User: The target is a YD repeat-containing protein from Haladaptatus.

Target sequence: MPHRDSDYTPLSPMATEALTHLRTRFGSSESFTYEQAGRVLREHDIESVLVDDLLETLLLRGYLYEVGDNLRITD

Starting nanobody, numbered sequentially: QVQLQESGGGLVQAGGSLRLSCAGSGRTISEYIMAWFRQAPGKEREFVSSIEASGKTTVYRDSVKGRFTIARDNAANAVYLQMNSLKPEDTAVYYCAAQEPGSSKLYWGQGTQVTVSS

This is the structural model for those sequences.
Amino acid sequence: MPHRDSDYTPLSPMATEALTHLRTRFGSSESFTYEQAGRVLREHDIESVLVDDLLETLLLRGYLYEVGDNLRITD
Amino acid sequence: QVQLQESGGGLVQAGGSLRLSCAGSGRTISEYIMAWFRQAPGKEREFVSSIEASGKTTVYRDSVKGRFTIARDNAANAVYLQMNSLKPEDTAVYYCAAQEPGSSKLYWGQGTQVTVSS
């Protein structure tokens, strides 16, 4: 997980939910594709139209990072 | 609503540098989280860099760390991306984005083309 201090605002509730689903499905050292992440979110009843916004939020806030063509969850 | 306009793109040789600018209008960007994304032809849009409202915390995709620097100038209502040591794989349309605190909604600029020739 990125180190959080007073400089960061909290994630939205839906982005927090999305991150929790990814953490439940994938290990902290596990690489997965953007498509696999989106499938996990959709399997937890997150609407397809929101998936890109949520994954992009997690990336720009530092909760996910890219390794090659894949993603990993930030420790 | 905040409006964003990118500039500074162009054609550059590999190893060269460019500085992208993103001008905000309609609203001040001072409280927004600002980011750069890029999209190469036939590929999905990908994250490049972000900067928190305070300017203290930045995030970079691994492939650009050490080569790209994001900065903000709230007095100018702008955010910048300094791109050094450019590679052909950096070729893309670069988009500026803004996110309100506590939201997952992104506001997007129109994009600026960066082409890096070998």
């Amino acid at each position: 997980m990125p180190h959080r201090d007073s400089d960061y605002t909290p994630l939205s509730p839906m982005a927090t939910e999305a991150l929790t689903h990814l953490r439940t499905r994938f290990g902290s050292s596990e690489s997965f594709t953007y498509e696999q992440a989106g499938r996990v979110l959709r399997e937890h009843d997150i609407e397809s139209v929101l998936v890109d916004d949520l994954l992009e939020t997690l990336l720009l806030r530092g909760y996910l990072y890219e390794v090659g063509d894949n993603l990993r969850i930030t420790d | 609503q905040v409006q964003l306009q990118e500039s500074g793109g162009g054609l550059v040789q590999a190893g060269g540098s460019l500085r992208l600018s993103c001008a905000g209008s309609g609203r001040t960007i001072s409280e927004y989280i600002m980011a750069w994304f890029r999209q190469a032809p036939g590929k999905e849009r990908e994250f490049v860099s972000s900067i928190e409202a305070s300017g203290k915390t930045t995030v970079y995709r691994d492939s650009v760390k050490g080569r790209f620097t994001i900065a903000r100038d709230n007095a100018a209502n702008a955010v910048y991306l300094q791109m050094n040591s450019l590679k052909p794989e950096d070729t893309a349309v670069y988009y500026c984005a803004a996110q309100e605190p506590g939201s997952s909604k992104l506001y997007w600029g129109q994009g600026t083309q960066v082409t890096v020739s070998s």

All structures and outcomes here are computed, not measured.

What do the CDR2 edits E52A, S54N and T57I do?

Expert: This variant scores far below the start. The binder's Glu52 originally forms a salt bridge with target Arg61, while its Ser54 and Thr57 hydrogen-bond to target Asp7. Alanine cannot keep the bridge, nor isoleucine the hydrogen bond, but no reliable pose emerges to show which matters.

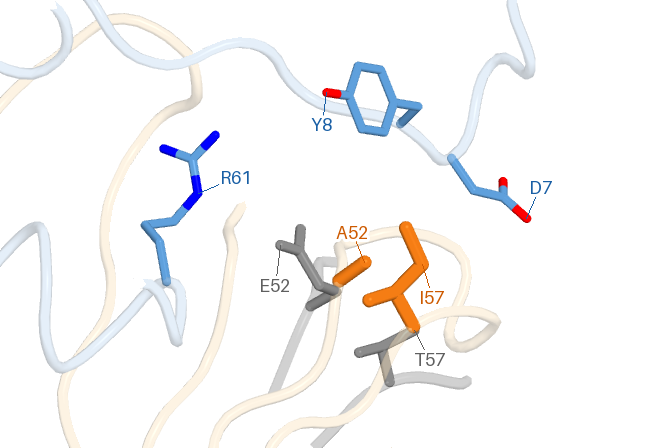
T57I and E52A near target Asp7, Tyr8 and Arg61, with old side chains gray, new ones orange and target residues blue. These views use one predicted model apiece and draw its polar contacts as dashes; the text counts only contacts that most of the models share.

User: And G102R with L106G, in CDR3?

Expert: The pair is computed to be strongly unfavorable, and its placement is uncertain. Binder Gly102 only grazes the target around Pro10, whereas Leu106 rests against target Leu60. Glycine may cost that hydrophobic contact, or arginine may crowd the loop.

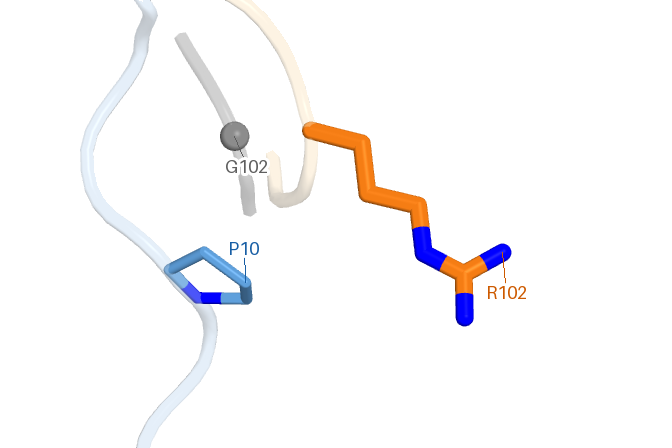
G102R near target Pro10, overlaid on the starting pose.

User: What about S54D in CDR2 and S104A in CDR3?

Expert: The variant scores above the start and becomes the current lead. Binder Ala104 gives up serine's hydrogen bond to target Ser12 but keeps a backbone bond to target Thr57. The binder's Asp54 and Thr57 make neither of the earlier bonds to target Asp7. These losses leave the gain unexplained.

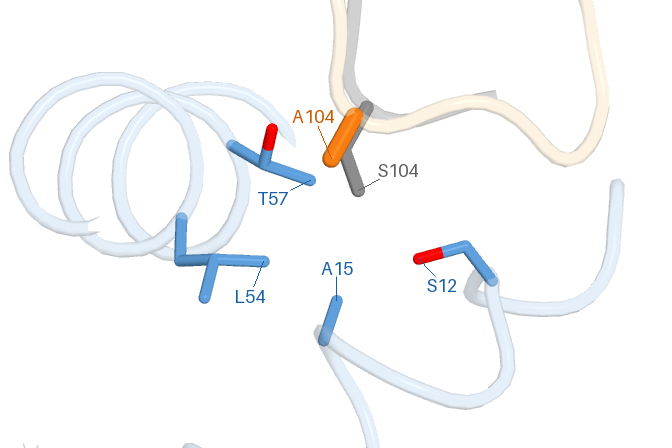
S104A among target Ser12, Ala15, Leu54 and Thr57.

User: Starting from there, how do E52M and A104S fare?

Expert: They score far below the current lead, and the pose shifts. Binder Met52 lies against target Arg61 without glutamate's charge pairing. Ser104 regains the bond to target Ser12 but loses the backbone bond to target Thr57, and binder Leu106 leaves target Glu56. Either edit could be responsible.

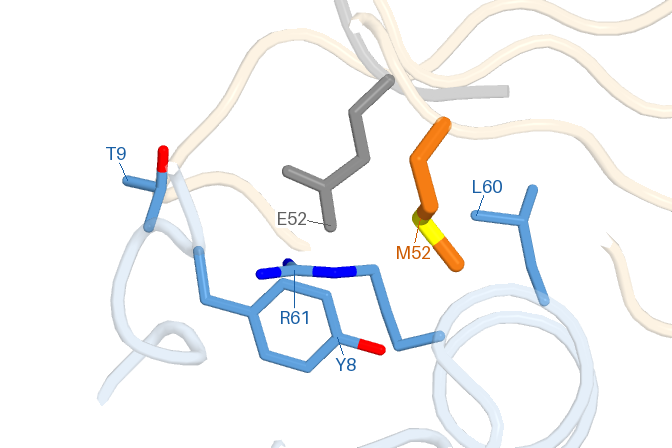
E52M beside target Tyr8, Thr9, Leu60 and Arg61.

User: Suppose A104S comes with I33E, in CDR1?

Expert: That is also computed to be very unfavorable, with no dependable pose. Binder Ile33 packs against target Arg61. Glutamate could in principle pair with that arginine, but may suit a packed site poorly. The accompanying serine prevents a firm conclusion.

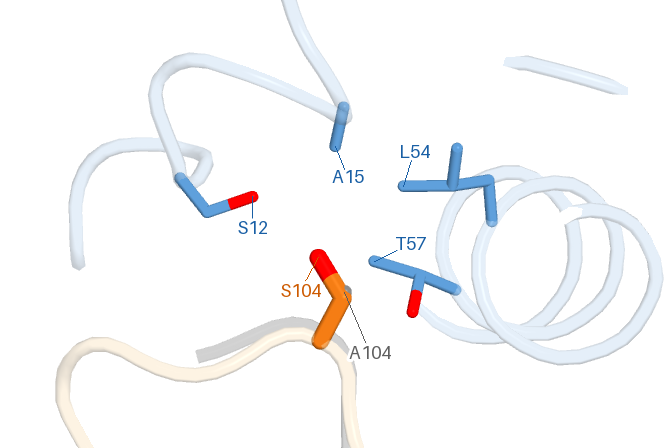
A104S overlaid on the current lead's pose, near target Ser12, Ala15, Leu54 and Thr57.

User: What happens with T57L and G102E?

Expert: This variant scores below the current lead. Both binder positions are peripheral: Leu57 loses threonine's faint contact with target His3, and Glu102 merely brushes target Ser12. Target Arg61 trades its salt bridge with binder Glu52 for hydrogen bonds to Gln99 and the Pro101 backbone, perhaps a poor exchange.

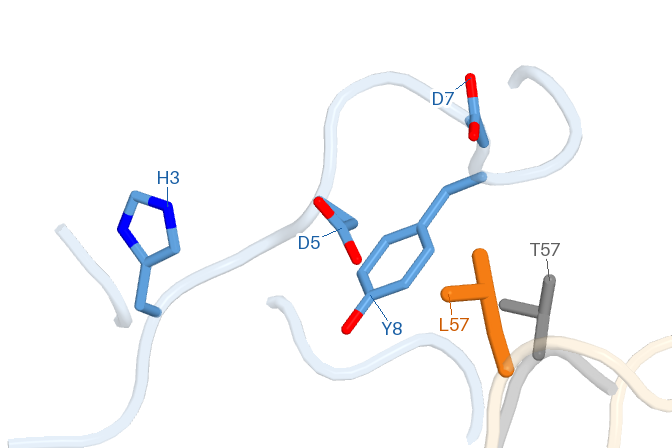
T57L near target His3, Asp5, Asp7 and Tyr8.

User: How about T58L in CDR2, with Q99E and K105R in CDR3?

Expert: Together they are computed to be unfavorable. Binder Glu99 swaps glutamine's hydrogen bond to target Thr57 for a salt bridge with target Arg61. Arg105 pairs with target Asp53, which lysine scarcely reaches, and packs against target Leu50. Binder position 58 has no stable contact either way. The contacts look useful and do not account for the drop.

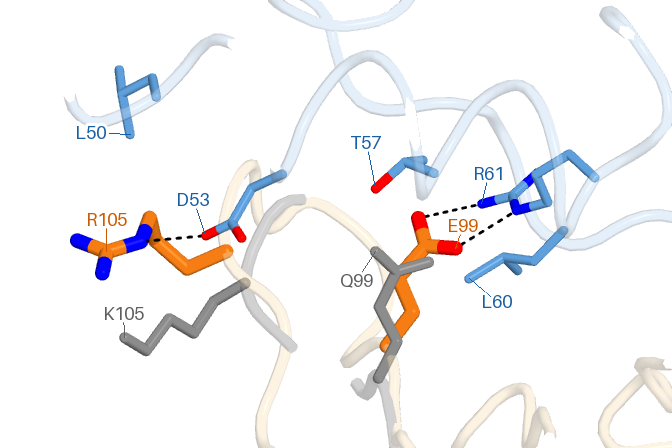
Q99E and K105R with target Leu50, Asp53, Thr57, Leu60 and Arg61.

User: And Q99E with I33V and D54N?

Expert: This combination scores above the current lead and replaces it. Binder Glu99 again pairs with target Arg61. The smaller Val33 touches both target Leu60 and Arg61, and Asn54, unlike aspartate, hydrogen-bonds to the backbone of target Asp7. Binder Glu52 also settles against target Tyr8 and Thr9. Removing a negative charge near Asp7 may help, though no edit is isolated.

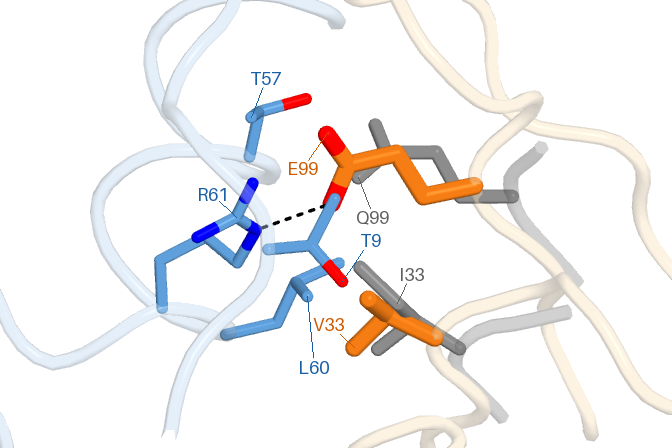
I33V and Q99E near target Thr9, Thr57, Leu60 and Arg61.

User: What do S50L in CDR2 and L106R do?

Expert: They are computed to be highly unfavorable, leaving no trustworthy pose. Binder Ser50 packs against target Leu60 and hydrogen-bonds to its backbone, which a leucine side chain cannot do. Binder Leu106 covers target Glu56 and Leu60, so arginine probably brings charge to a hydrophobic contact.

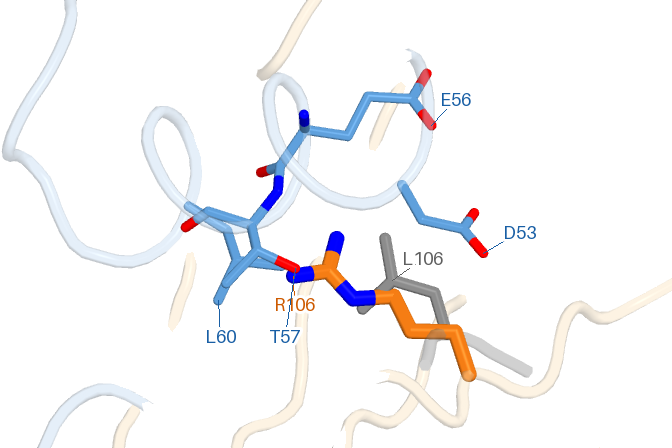
L106R overlaid on the current lead's pose, near target Asp53, Glu56, Thr57 and Leu60.

User: What of S50I, E52T and G102H?

Expert: The variant scores far below the current lead and cannot be placed reliably. Isoleucine removes binder Ser50's hydroxyl. Threonine is probably too short to replace Glu52, which hydrogen-bonds to target Thr9 and pairs with target Arg61. Histidine adds bulk where Gly102 skims target Ser12 and Pro13.

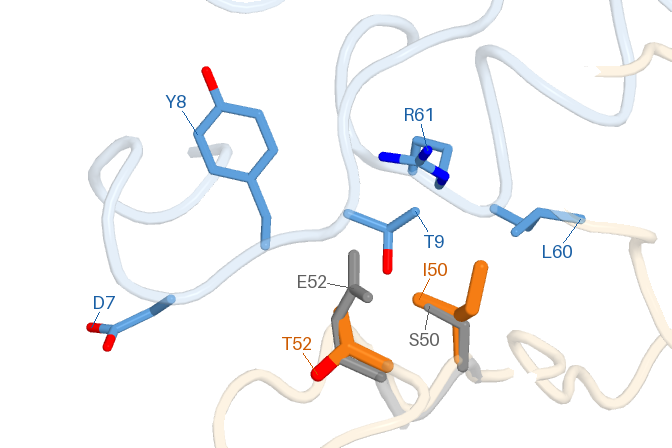
E52T and S50I overlaid on the current lead's pose, near target Asp7, Tyr8, Thr9, Leu60 and Arg61.

User: And V33Y with E99M?

Expert: These edits are computed to be strongly unfavorable, again without a credible pose. Tyrosine may be too large for binder Val33's place against target Leu60 and Arg61, and neutral methionine cannot keep Glu99's salt bridge to that arginine.

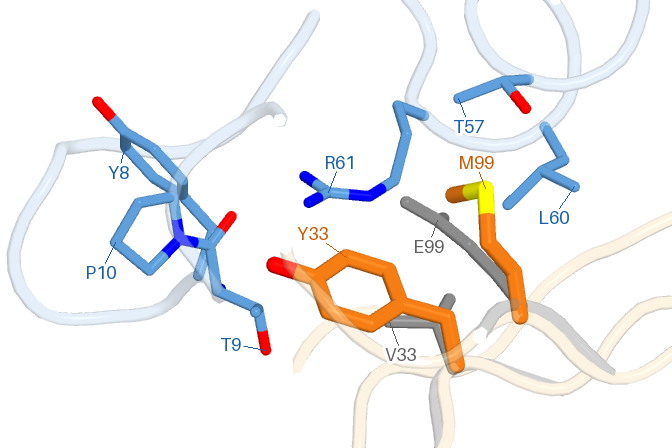
E99M and V33Y overlaid on the current lead's pose, near target Thr9, Thr57, Leu60 and Arg61.

User: How do T58L and K105R fare on the current lead?

Expert: They score above it and are carried forward. Binder Leu58 now packs against target Tyr8, where threonine has no lasting contact, and Arg105 engages target Leu50 and Asp53. Binder Ala104 and Leu106 gain contacts with Leu50 and Asp53 respectively, although Glu52 loses its bridge to target Arg61 and Val59 leaves target Gly62. The earlier variant with these edits and Glu99 lacks Val33 and Asn54, so their value appears to depend on those surroundings.

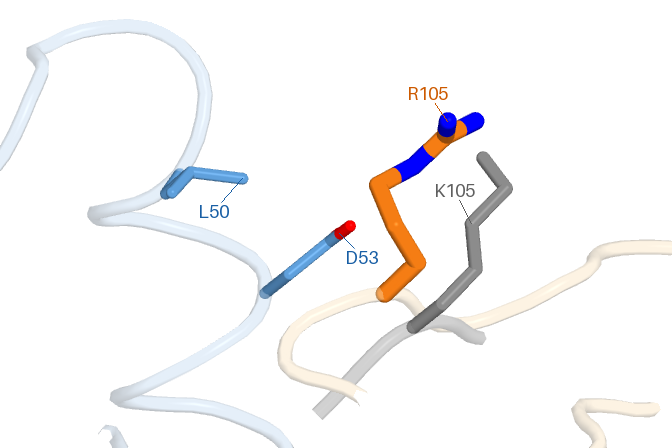
K105R beside target Leu50 and Asp53.

User: What about V33R, N54R and R105T?

Expert: The trio scores far below the current lead, with no convincing pose. Binder Val33 packs against target Thr9 and Arg61, where another arginine could be crowded and repelled. Asn54 by now only grazes target Asp7. Threonine cannot keep Arg105's salt bridge to target Asp53.

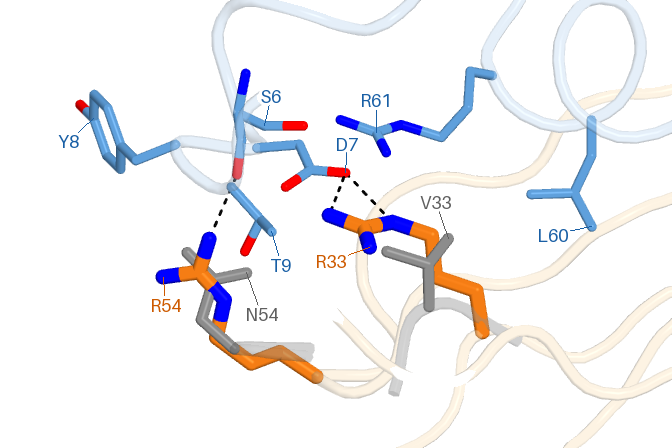
V33R and N54R overlaid on the current lead's pose, near target Asp7, Tyr8, Thr9 and Arg61.

User: And K56L in CDR2, with S103R and R105S in CDR3?

Expert: The variant is computed to be unfavorable. Binder Ser105 loses arginine's packing against target Leu50 and its bridge to target Asp53, probably for lack of reach and charge. Arg103 lacks serine's backbone bond to target Ser12, and Leu56 drops lysine's faint contacts with target Asp7 and Tyr8.

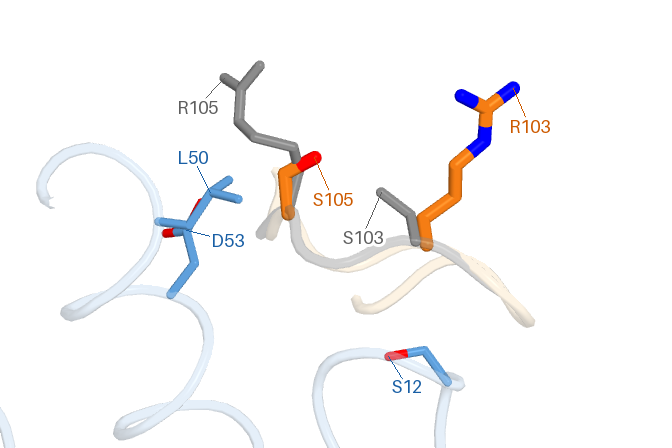
R105S and S103R near target Ser12, Leu50 and Asp53.

User: What do E99Q and L106K do?

Expert: They score far below the current lead. Binder Gln99 exchanges the bridge to target Arg61 for a hydrogen bond to target Thr57. Lys106 bonds to target Asp53 and Thr57 and still touches Leu60, but loses leucine's packing against Asp53 and Glu56. Binder Ala35, Phe47 and Glu52 lose contacts with target Leu60, Glu66 and Tyr8 respectively. The new polar bonds apparently do not compensate.

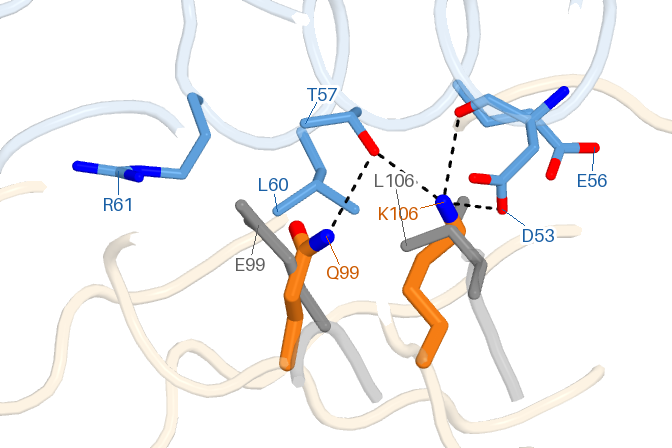
L106K and E99Q among target Asp53, Glu56, Thr57, Leu60 and Arg61.

User: And N54R with V59Y, in CDR2?

Expert: The pair is computed to be unfavorable. Binder Tyr59 packs against target Arg61 and Gly62, which valine only brushes, and hydrogen-bonds to that arginine's backbone. Arg54 finds no steady partner, losing asparagine's light touch on target Asp7. Binder Glu52 regains its bridge to target Arg61 but stops packing against target Thr9. The contacts give no clear cause.

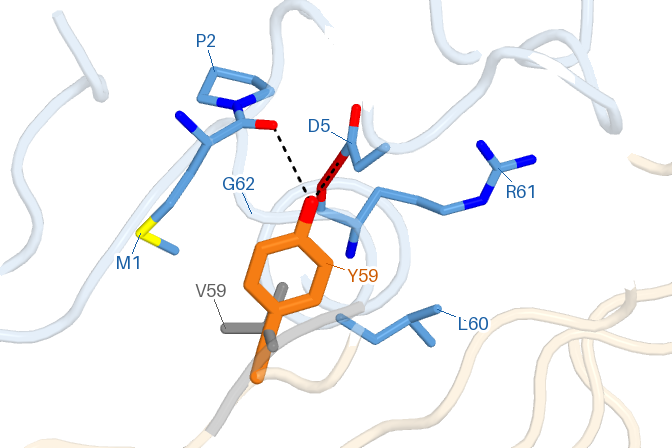
V59Y near target Leu60, Arg61 and Gly62.

User: Which design is best overall?

Expert: The one carrying I33V, S54N, T58L, Q99E, S104A and K105R. It scores far above the start, and its interface is predicted with confidence.

Final sequence: QVQLQESGGGLVQAGGSLRLSCAGSGRTISEYVMAWFRQAPGKEREFVSSIEANGKTLVYRDSVKGRFTIARDNAANAVYLQMNSLKPEDTAVYYCAAEEPGSARLYWGQGTQVTVSS

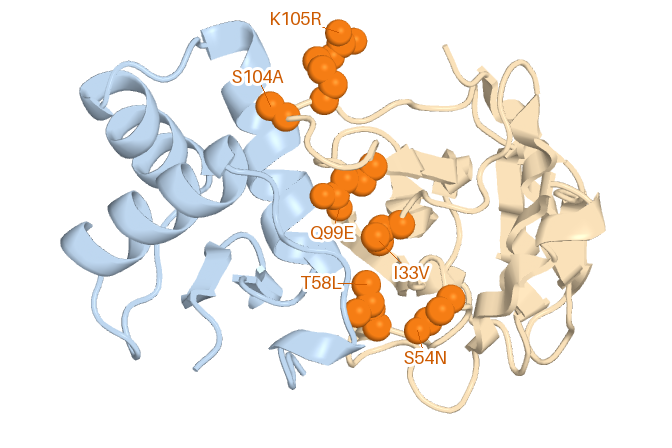
The final complex, with the target pale blue, the binder pale orange and side chains that differ from the start as orange spheres.

User: What does this target want from a binder?

Expert: The predictions favor nonpolar cover for target Leu60, supplied by binder Ala35, Phe37, Phe47 and Leu106, with a small Ser50 hydrogen-bonding to its backbone. Complementary charges surround this patch: binder Glu99 meets target Arg61, while binder Arg105, Arg45 and Arg61 meet target Asp53, Glu56 and Glu66 respectively. Along the target's Tyr8 to Met14 stretch, they favor compact Val33 and Ala104, hydrogen-bonding Glu52 and hydrophobic Leu58 on the binder.

Because the edits come in groups, the cautions are inferences. The predictions disfavor bulk or charge at binder position 33, larger hydrophobic residues at 50, glycine or positive charge at 106, and replacing Glu52, Glu99 or Arg105 with neutral residues. Extra polar contacts alone do not ensure stronger predicted binding.